Client: What surface does the binder cover on this HAD domain-containing protein from Comamonadaceae?

The target sequence is MKTESSPVLFLDFDGVTHPDPCDKDQLFQSLPLIEAVLRRYPGVLVILSTTWRTTHPLDELKDLFSSDIAERVLGGTPLLNLYDLAWYPAPISTRSRQREIEAWLHQNRTLNYPWVAIDDRPWWFESECSNLLVTSAITGFTESDADRLEEMILRRCS

The starting minibinder is PNYRRLYDRYGRHRERVYFRLLRQFRRLYAAGDLTPRERRRYLHEIRYYRRKYQVYRRYRRRRRR

Modelled complex:
Amino acid sequence: MKTESSPVLFLDFDGVTHPDPCDKDQLFQSLPLIEAVLRRYPGVLVILSTTWRTTHPLDELKDLFSSDIAERVLGGTPLLNLYDLAWYPAPISTRSRQREIEAWLHQNRTLNYPWVAIDDRPWWFESECSNLLVTSAITGFTESDADRLEEMILRRCS
Amino acid sequence: PNYRRLYDRYGRHRERVYFRLLRQFRRLYAAGDLTPRERRRYLHEIRYYRRKYQVYRRYRRRRRR
């Protein structure tokens, strides 16, 4: 392959790395499962889509990851004003998280660049968005989600 | 990692987001600046953050002493 490409992973925290709501002791309990998949696919870079990026500097959020994965966490998506999202081609209640992702892709790659998102809020994405792995906020990311994530990554590698 | 400290800070953020959404909604609704779809979106987001705020309030109350 002339260009080796792996998808970018857009990662949410609440309802993904842990149940939401959760007890303090459950916080980030599913992150090791996500990291295990990332270790199998070292070309996948991570961008944070979580609202935690609005209240914590990137360096502090990177410290939540194992050191080998932390260096693959490049940043966060831009934060779009909820009211301004009503201007995007159809002023609808959906796609706000996806629009932040697309803004990041436009700024840093191309809009067509392969990507996967993990999120518990499908109403913030296009209906039946094929790039989105929807978790249950009750459990957070599970072993079954890990199998699905691997499939989604493989389909997007070239 | 100090999950207690991170959780406390995120909890205060959730509180701020919840009340900011409420104020924005009330202002825009009173001004007639929301379409029905935009109104539903605001109400959805307000309910989402209200639940998280209520969980954080219970946690904060348990930290007595």

Consultant: The site is a patch of helices and loops, mixing aromatic and aliphatic side chains with charged ones. Every structure and binding effect we discuss is computed, and none is measured.

Client: The first step is Y10→Q, in the binder's first helix. What does the tyrosine touch?

Consultant: The starting design has no reliable pose, so we cannot say. The replacement is predicted to boost binding and becomes the current lead. Q10 rests against the target's W52 and H56 and hydrogen-bonds to its T55. A slim amide probably suits this polar spot better than a bulky ring.

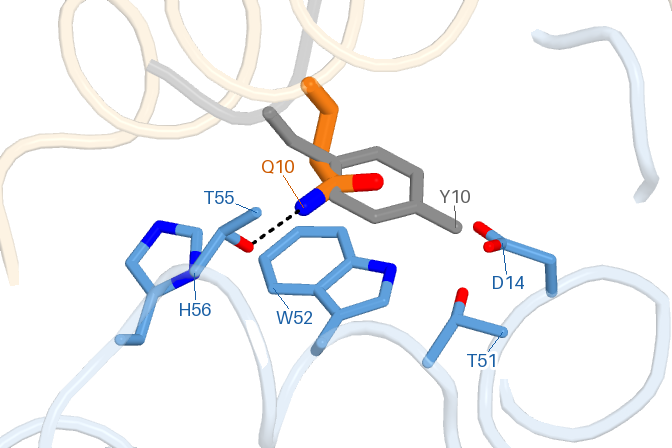
Binder Y10→Q near the target's W52, T55 and H56, with the old side chain gray, the new one orange and target residues blue. In every panel, a dashed line is a polar contact in that particular model; some don't hold up in repeat predictions, and the text doesn't count them.

Client: What about Y3→V, where the tyrosine lies against the target's F28?

Consultant: It comes out level in the prediction, so Y3 stays. Valine contacts the target's K24 and L27 instead, apparently an even trade.

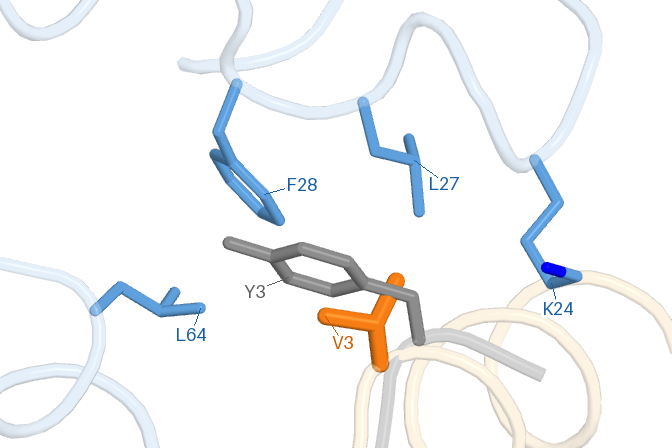
Binder Y3→V beside the target's K24, L27 and F28.

Client: In the second helix, R41 only grazes the target's S93, T94 and W123. How does R41→Y fare?

Consultant: It is far inferior by the score and is dropped. The binder no longer has a dependable pose, and such light contacts don't explain so large a loss.

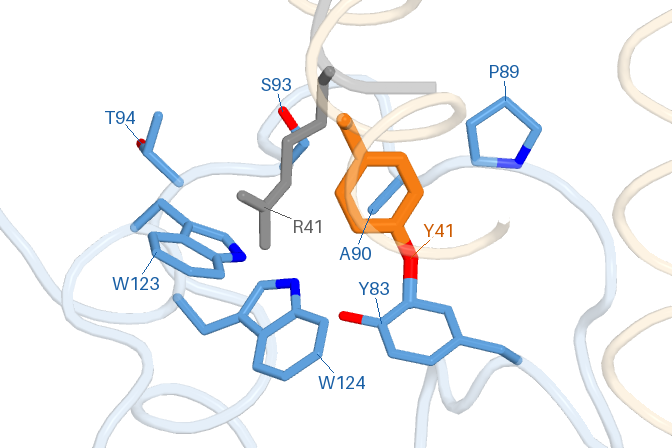
Binder R41→Y near the target's S93, T94 and W123.

Client: And V55→A? That second-helix valine sits on the target's P21.

Consultant: It is predicted to diminish binding sharply, so V55 remains. The pose becomes uncertain, perhaps because alanine's lone methyl is too short to cover the proline ring.

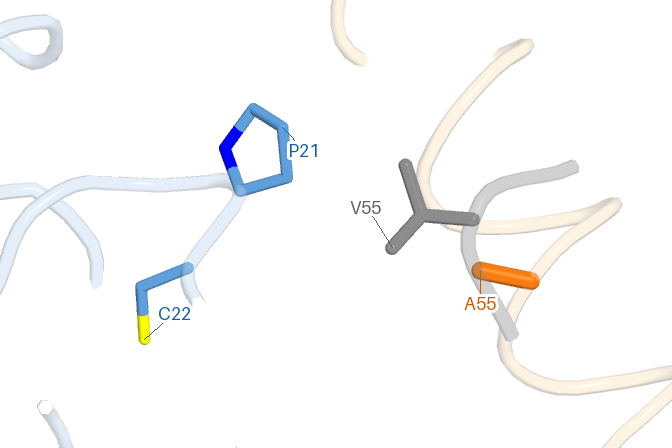
Binder V55→A beside the target's P21 and C22.

Client: Suppose R9→L accompanies V55→A. Binder R9, in the first helix, leans on the target's T55 and H56 and hydrogen-bonds to the T55 backbone.

Consultant: The pair falls far behind in the prediction, with no settled pose, and is discarded. Leucine's side chain cannot hydrogen-bond, but V55→A alone already brings a large loss, so we can't judge R9→L separately.

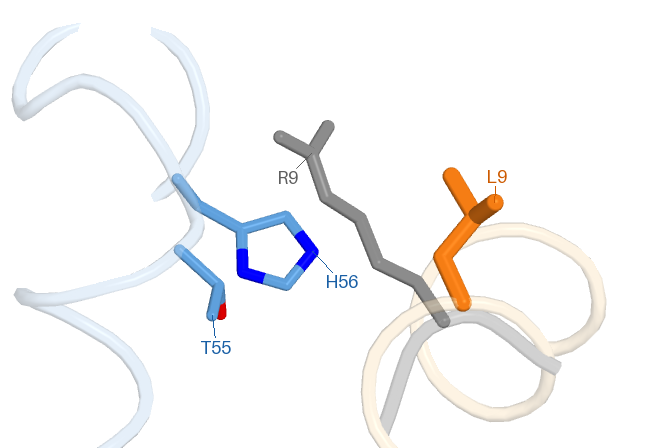
Binder R9→L beside the target's T55 and H56.

Client: Next is Y7→D. This first-helix tyrosine hydrogen-bonds to the backbone of the target's C22 and lies across its D23, K24 and L27.

Consultant: Predicted binding is greatly diminished, and Y7 stays. No trustworthy pose emerges. Aspartate probably lacks the reach and broad face needed here, and it would bring negative charge near the target's D23.

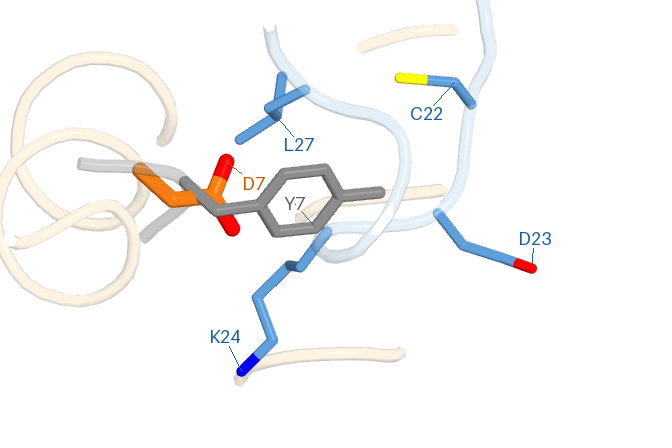
Binder Y7→D among the target's C22, D23, K24 and L27.

Client: What happens with E45→L, where the second-helix glutamate hydrogen-bonds to the target's W123?

Consultant: The score is about even, so we retain E45. Leucine nestles against the target's I92 and W123, and the pose shifts. Binder Q10 gains a hydrogen bond to target T51, while binder Y48 loses one to target D20. Gains and losses seem to cancel.

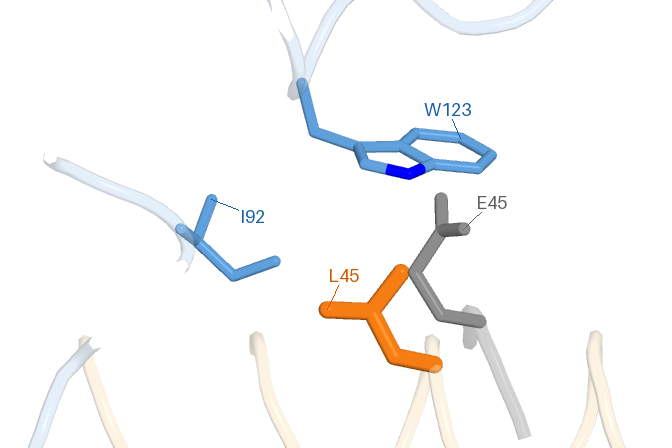
Binder E45→L near the target's I92 and W123, with the old binder laid onto the new pose.

Client: Binder R20, in the first helix, forms a salt bridge with the target's D84. What does R20→L do?

Consultant: It leaves predicted binding about the same and isn't adopted. Leucine meets the target's W87 in a shifted pose, with hydrogen bonds made and broken elsewhere. The bridge to D84 looks dispensable.

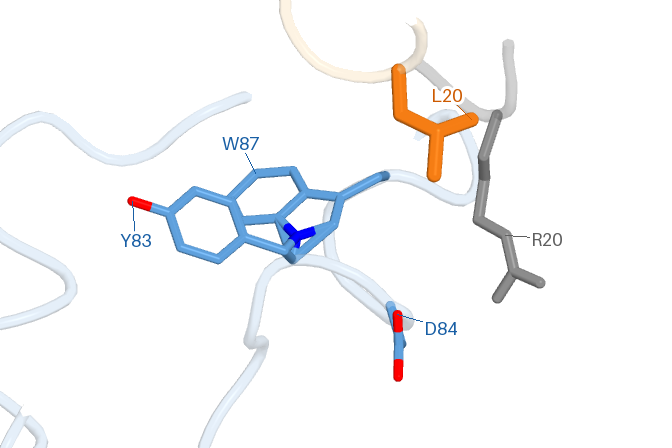
Binder R20→L near the target's D84 and W87.

Client: How about R27→Y with R62→D? Binder R27, in the first helix, has no lasting target contact, and R62, in the second, just brushes the target's D23.

Consultant: Together they tie with the current lead in the prediction, and neither is kept. Neither new side chain holds a contact with the target, which may be why so little changes.

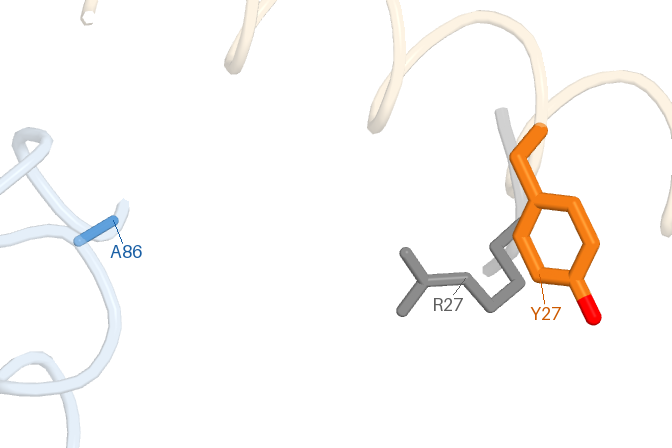
Binder R27→Y with the target's A86.

Client: And L21→E, at a first-helix position with no persistent target contact?

Consultant: It is comparable by the score, so binder L21 stays. Glutamate only skims the target's W87, probably too lightly to matter.

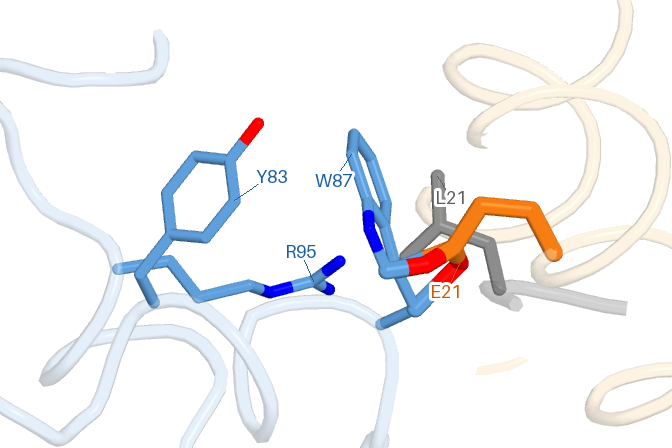
Binder L21→E near the target's Y83, W87 and R95.

Client: What does Y3→L give, with the tyrosine still on the target's F28?

Consultant: It comes out ahead in the prediction and joins Q10 in the current lead. Leucine touches both L27 and F28 of the target, and binder R51 now meets target P21. Leucine's length may let it span a hydrophobic pair of which tyrosine and valine each contact only half.

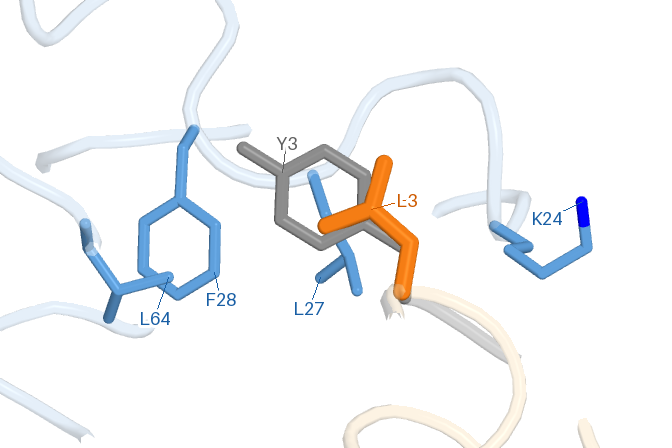
Binder Y3→L beside the target's L27 and F28.

Client: Now R41→F. In this lead, the arginine rests on the target's P91.

Consultant: Predicted binding holds steady, and R41 stays. Phenylalanine settles among the target's I92, T94, W123 and W124, so a ring can fit, though extra contacts bring no advantage. Tyrosine's hydroxyl might explain its different result, but that replacement is made in an earlier lead, which blurs the comparison.

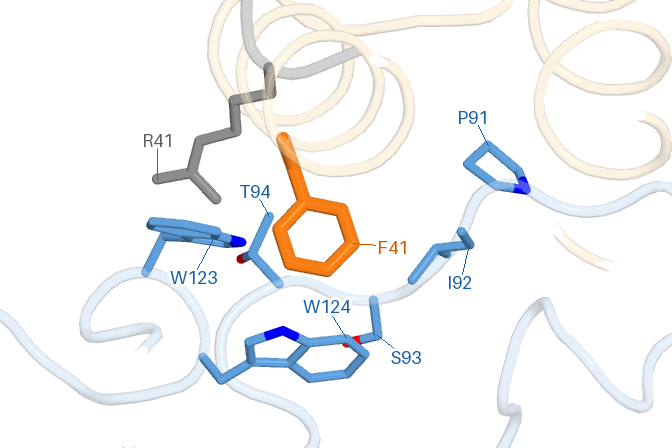
Binder R41→F among the target's I92, T94, W123 and W124.

Client: In the first helix, L6 presses against the target's W52 and H56. What about L6→Q?

Consultant: It is predicted to diminish binding heavily and is rejected. The binder has no clear placement, suggesting that a polar amide is a poor substitute for a hydrocarbon against these rings.

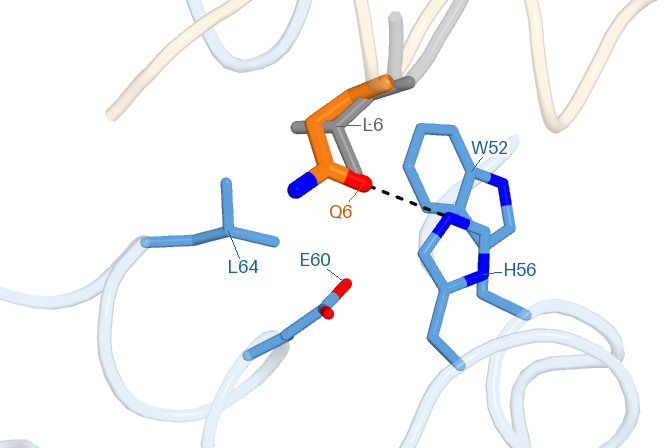
Binder L6→Q near the target's W52, H56 and L64.

Client: And Q24→A, where the first-helix glutamine lies on the target's Y88?

Consultant: The prediction is essentially unchanged, so binder Q24 remains. Alanine makes only glancing contact with the target's A86, which suggests the glutamine's packing contributes little.

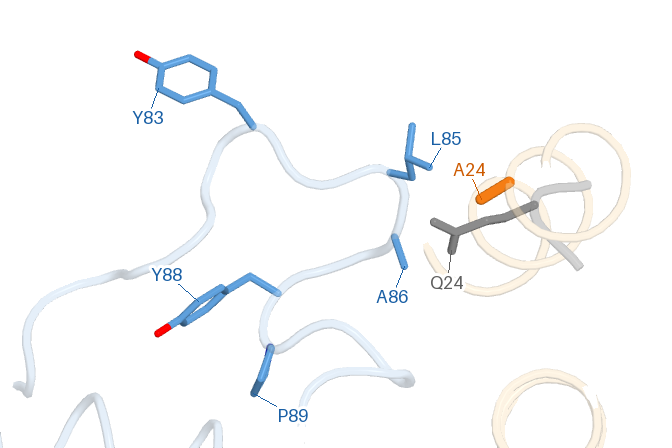
Binder Q24→A near the target's A86 and Y88.

Client: How does L6→M fare, replacing the leucine on the target's W52 and H56?

Consultant: It is superior by the score and enters the current lead. Methionine keeps those contacts, extends to the target's E60 and L64, and hydrogen-bonds through its backbone to H56, although binder L3 loses target L27. Flexible like glutamine but hydrophobic like leucine, it probably fills this spot more fully.

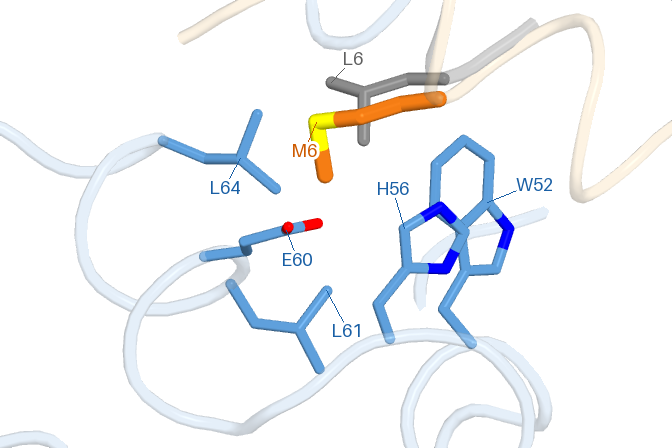
Binder L6→M among the target's W52, H56, E60 and L64.

Client: Take Y48→I with K52→R, both in the second helix. Y48 hydrogen-bonds to the target's D20 and R121 and lies against R121, while K52 forms a salt bridge with D20.

Consultant: The pair is predicted to boost binding greatly, and both join the current lead. I48 still packs against target R121, without the hydrogen bonds. R52 keeps the bridge to target D20, despite R121's like charge nearby, while binder R14 loses its own bridge to D20. Perhaps the smaller isoleucine makes room for arginine to engage the aspartate, but the contacts don't explain the size of the gain, and neither replacement can take the credit alone.

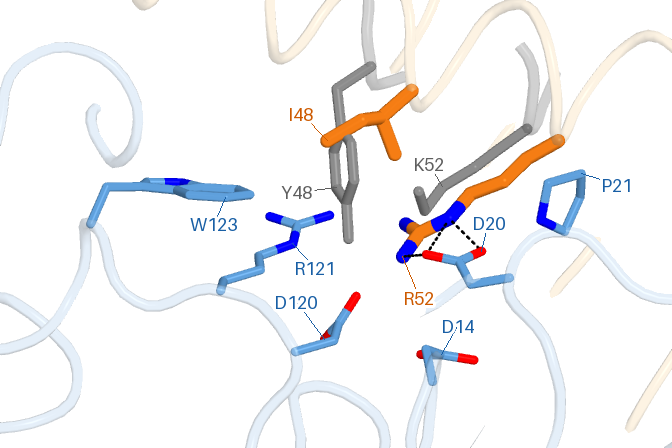
Binder Y48→I and K52→R near the target's D20 and R121.

Client: What of R37→E, at a second-helix position with no stable target contact?

Consultant: It comes out even in the prediction and isn't kept. Glutamate finds no steady partner on the target either, so the charge reversal probably matters little there.

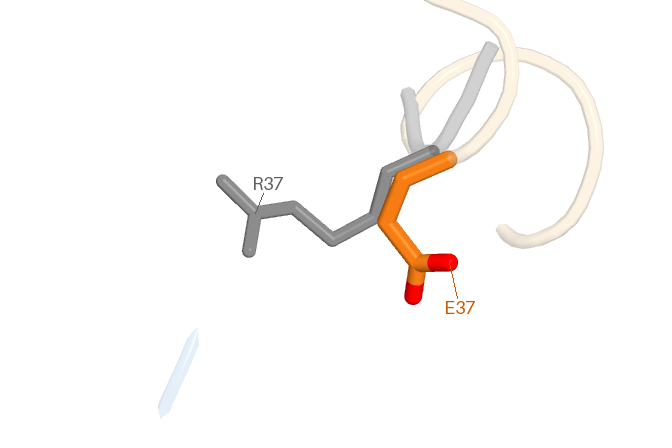
Binder R37→E, with no target residue close enough to be drawn.

Client: Which design is best overall?

Consultant: The one carrying Y3→L, L6→M, Y10→Q, Y48→I and K52→R. It comes out far ahead of the start in the prediction, with a confidently modelled interface.

Its sequence is PNLRRMYDRQGRHRERVYFRLLRQFRRLYAAGDLTPRERRRYLHEIRIYRRRYQVYRRYRRRRRR

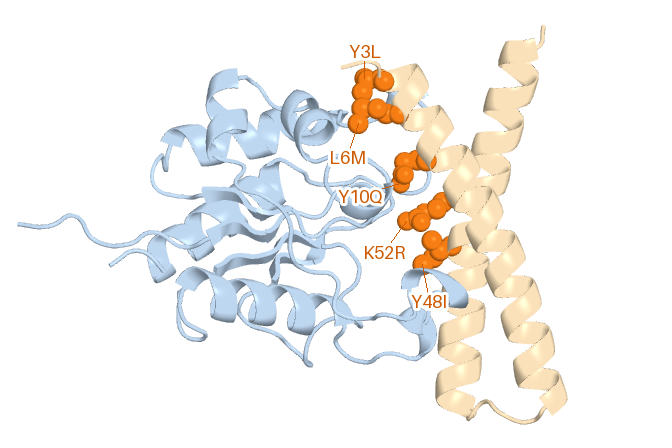
The whole final complex, with the target pale blue, the binder pale orange and side chains that differ from the start as orange spheres.

Client: So what does this target want from a binder?

Consultant: On the first helix, the predictions favor leucine at 3 against the target's F28, a flexible hydrophobic side chain at 6 against its W52, H56 and L64, and glutamine at 10 to hydrogen-bond to its T55. They also favor keeping tyrosine at 7, which spans the target's D23, K24 and L27 and bonds to the C22 backbone.

On the second helix, they favor valine at 55 over the target's P21, and isoleucine at 48 together with arginine at 52, facing its R121 and D20. Binder positions 20, 21, 24, 27, 37, 45 and 62 tolerate the replacements tried, without gain. The predictions argue against glutamine at 6, aspartate at 7, tyrosine at 41 and alanine at 55.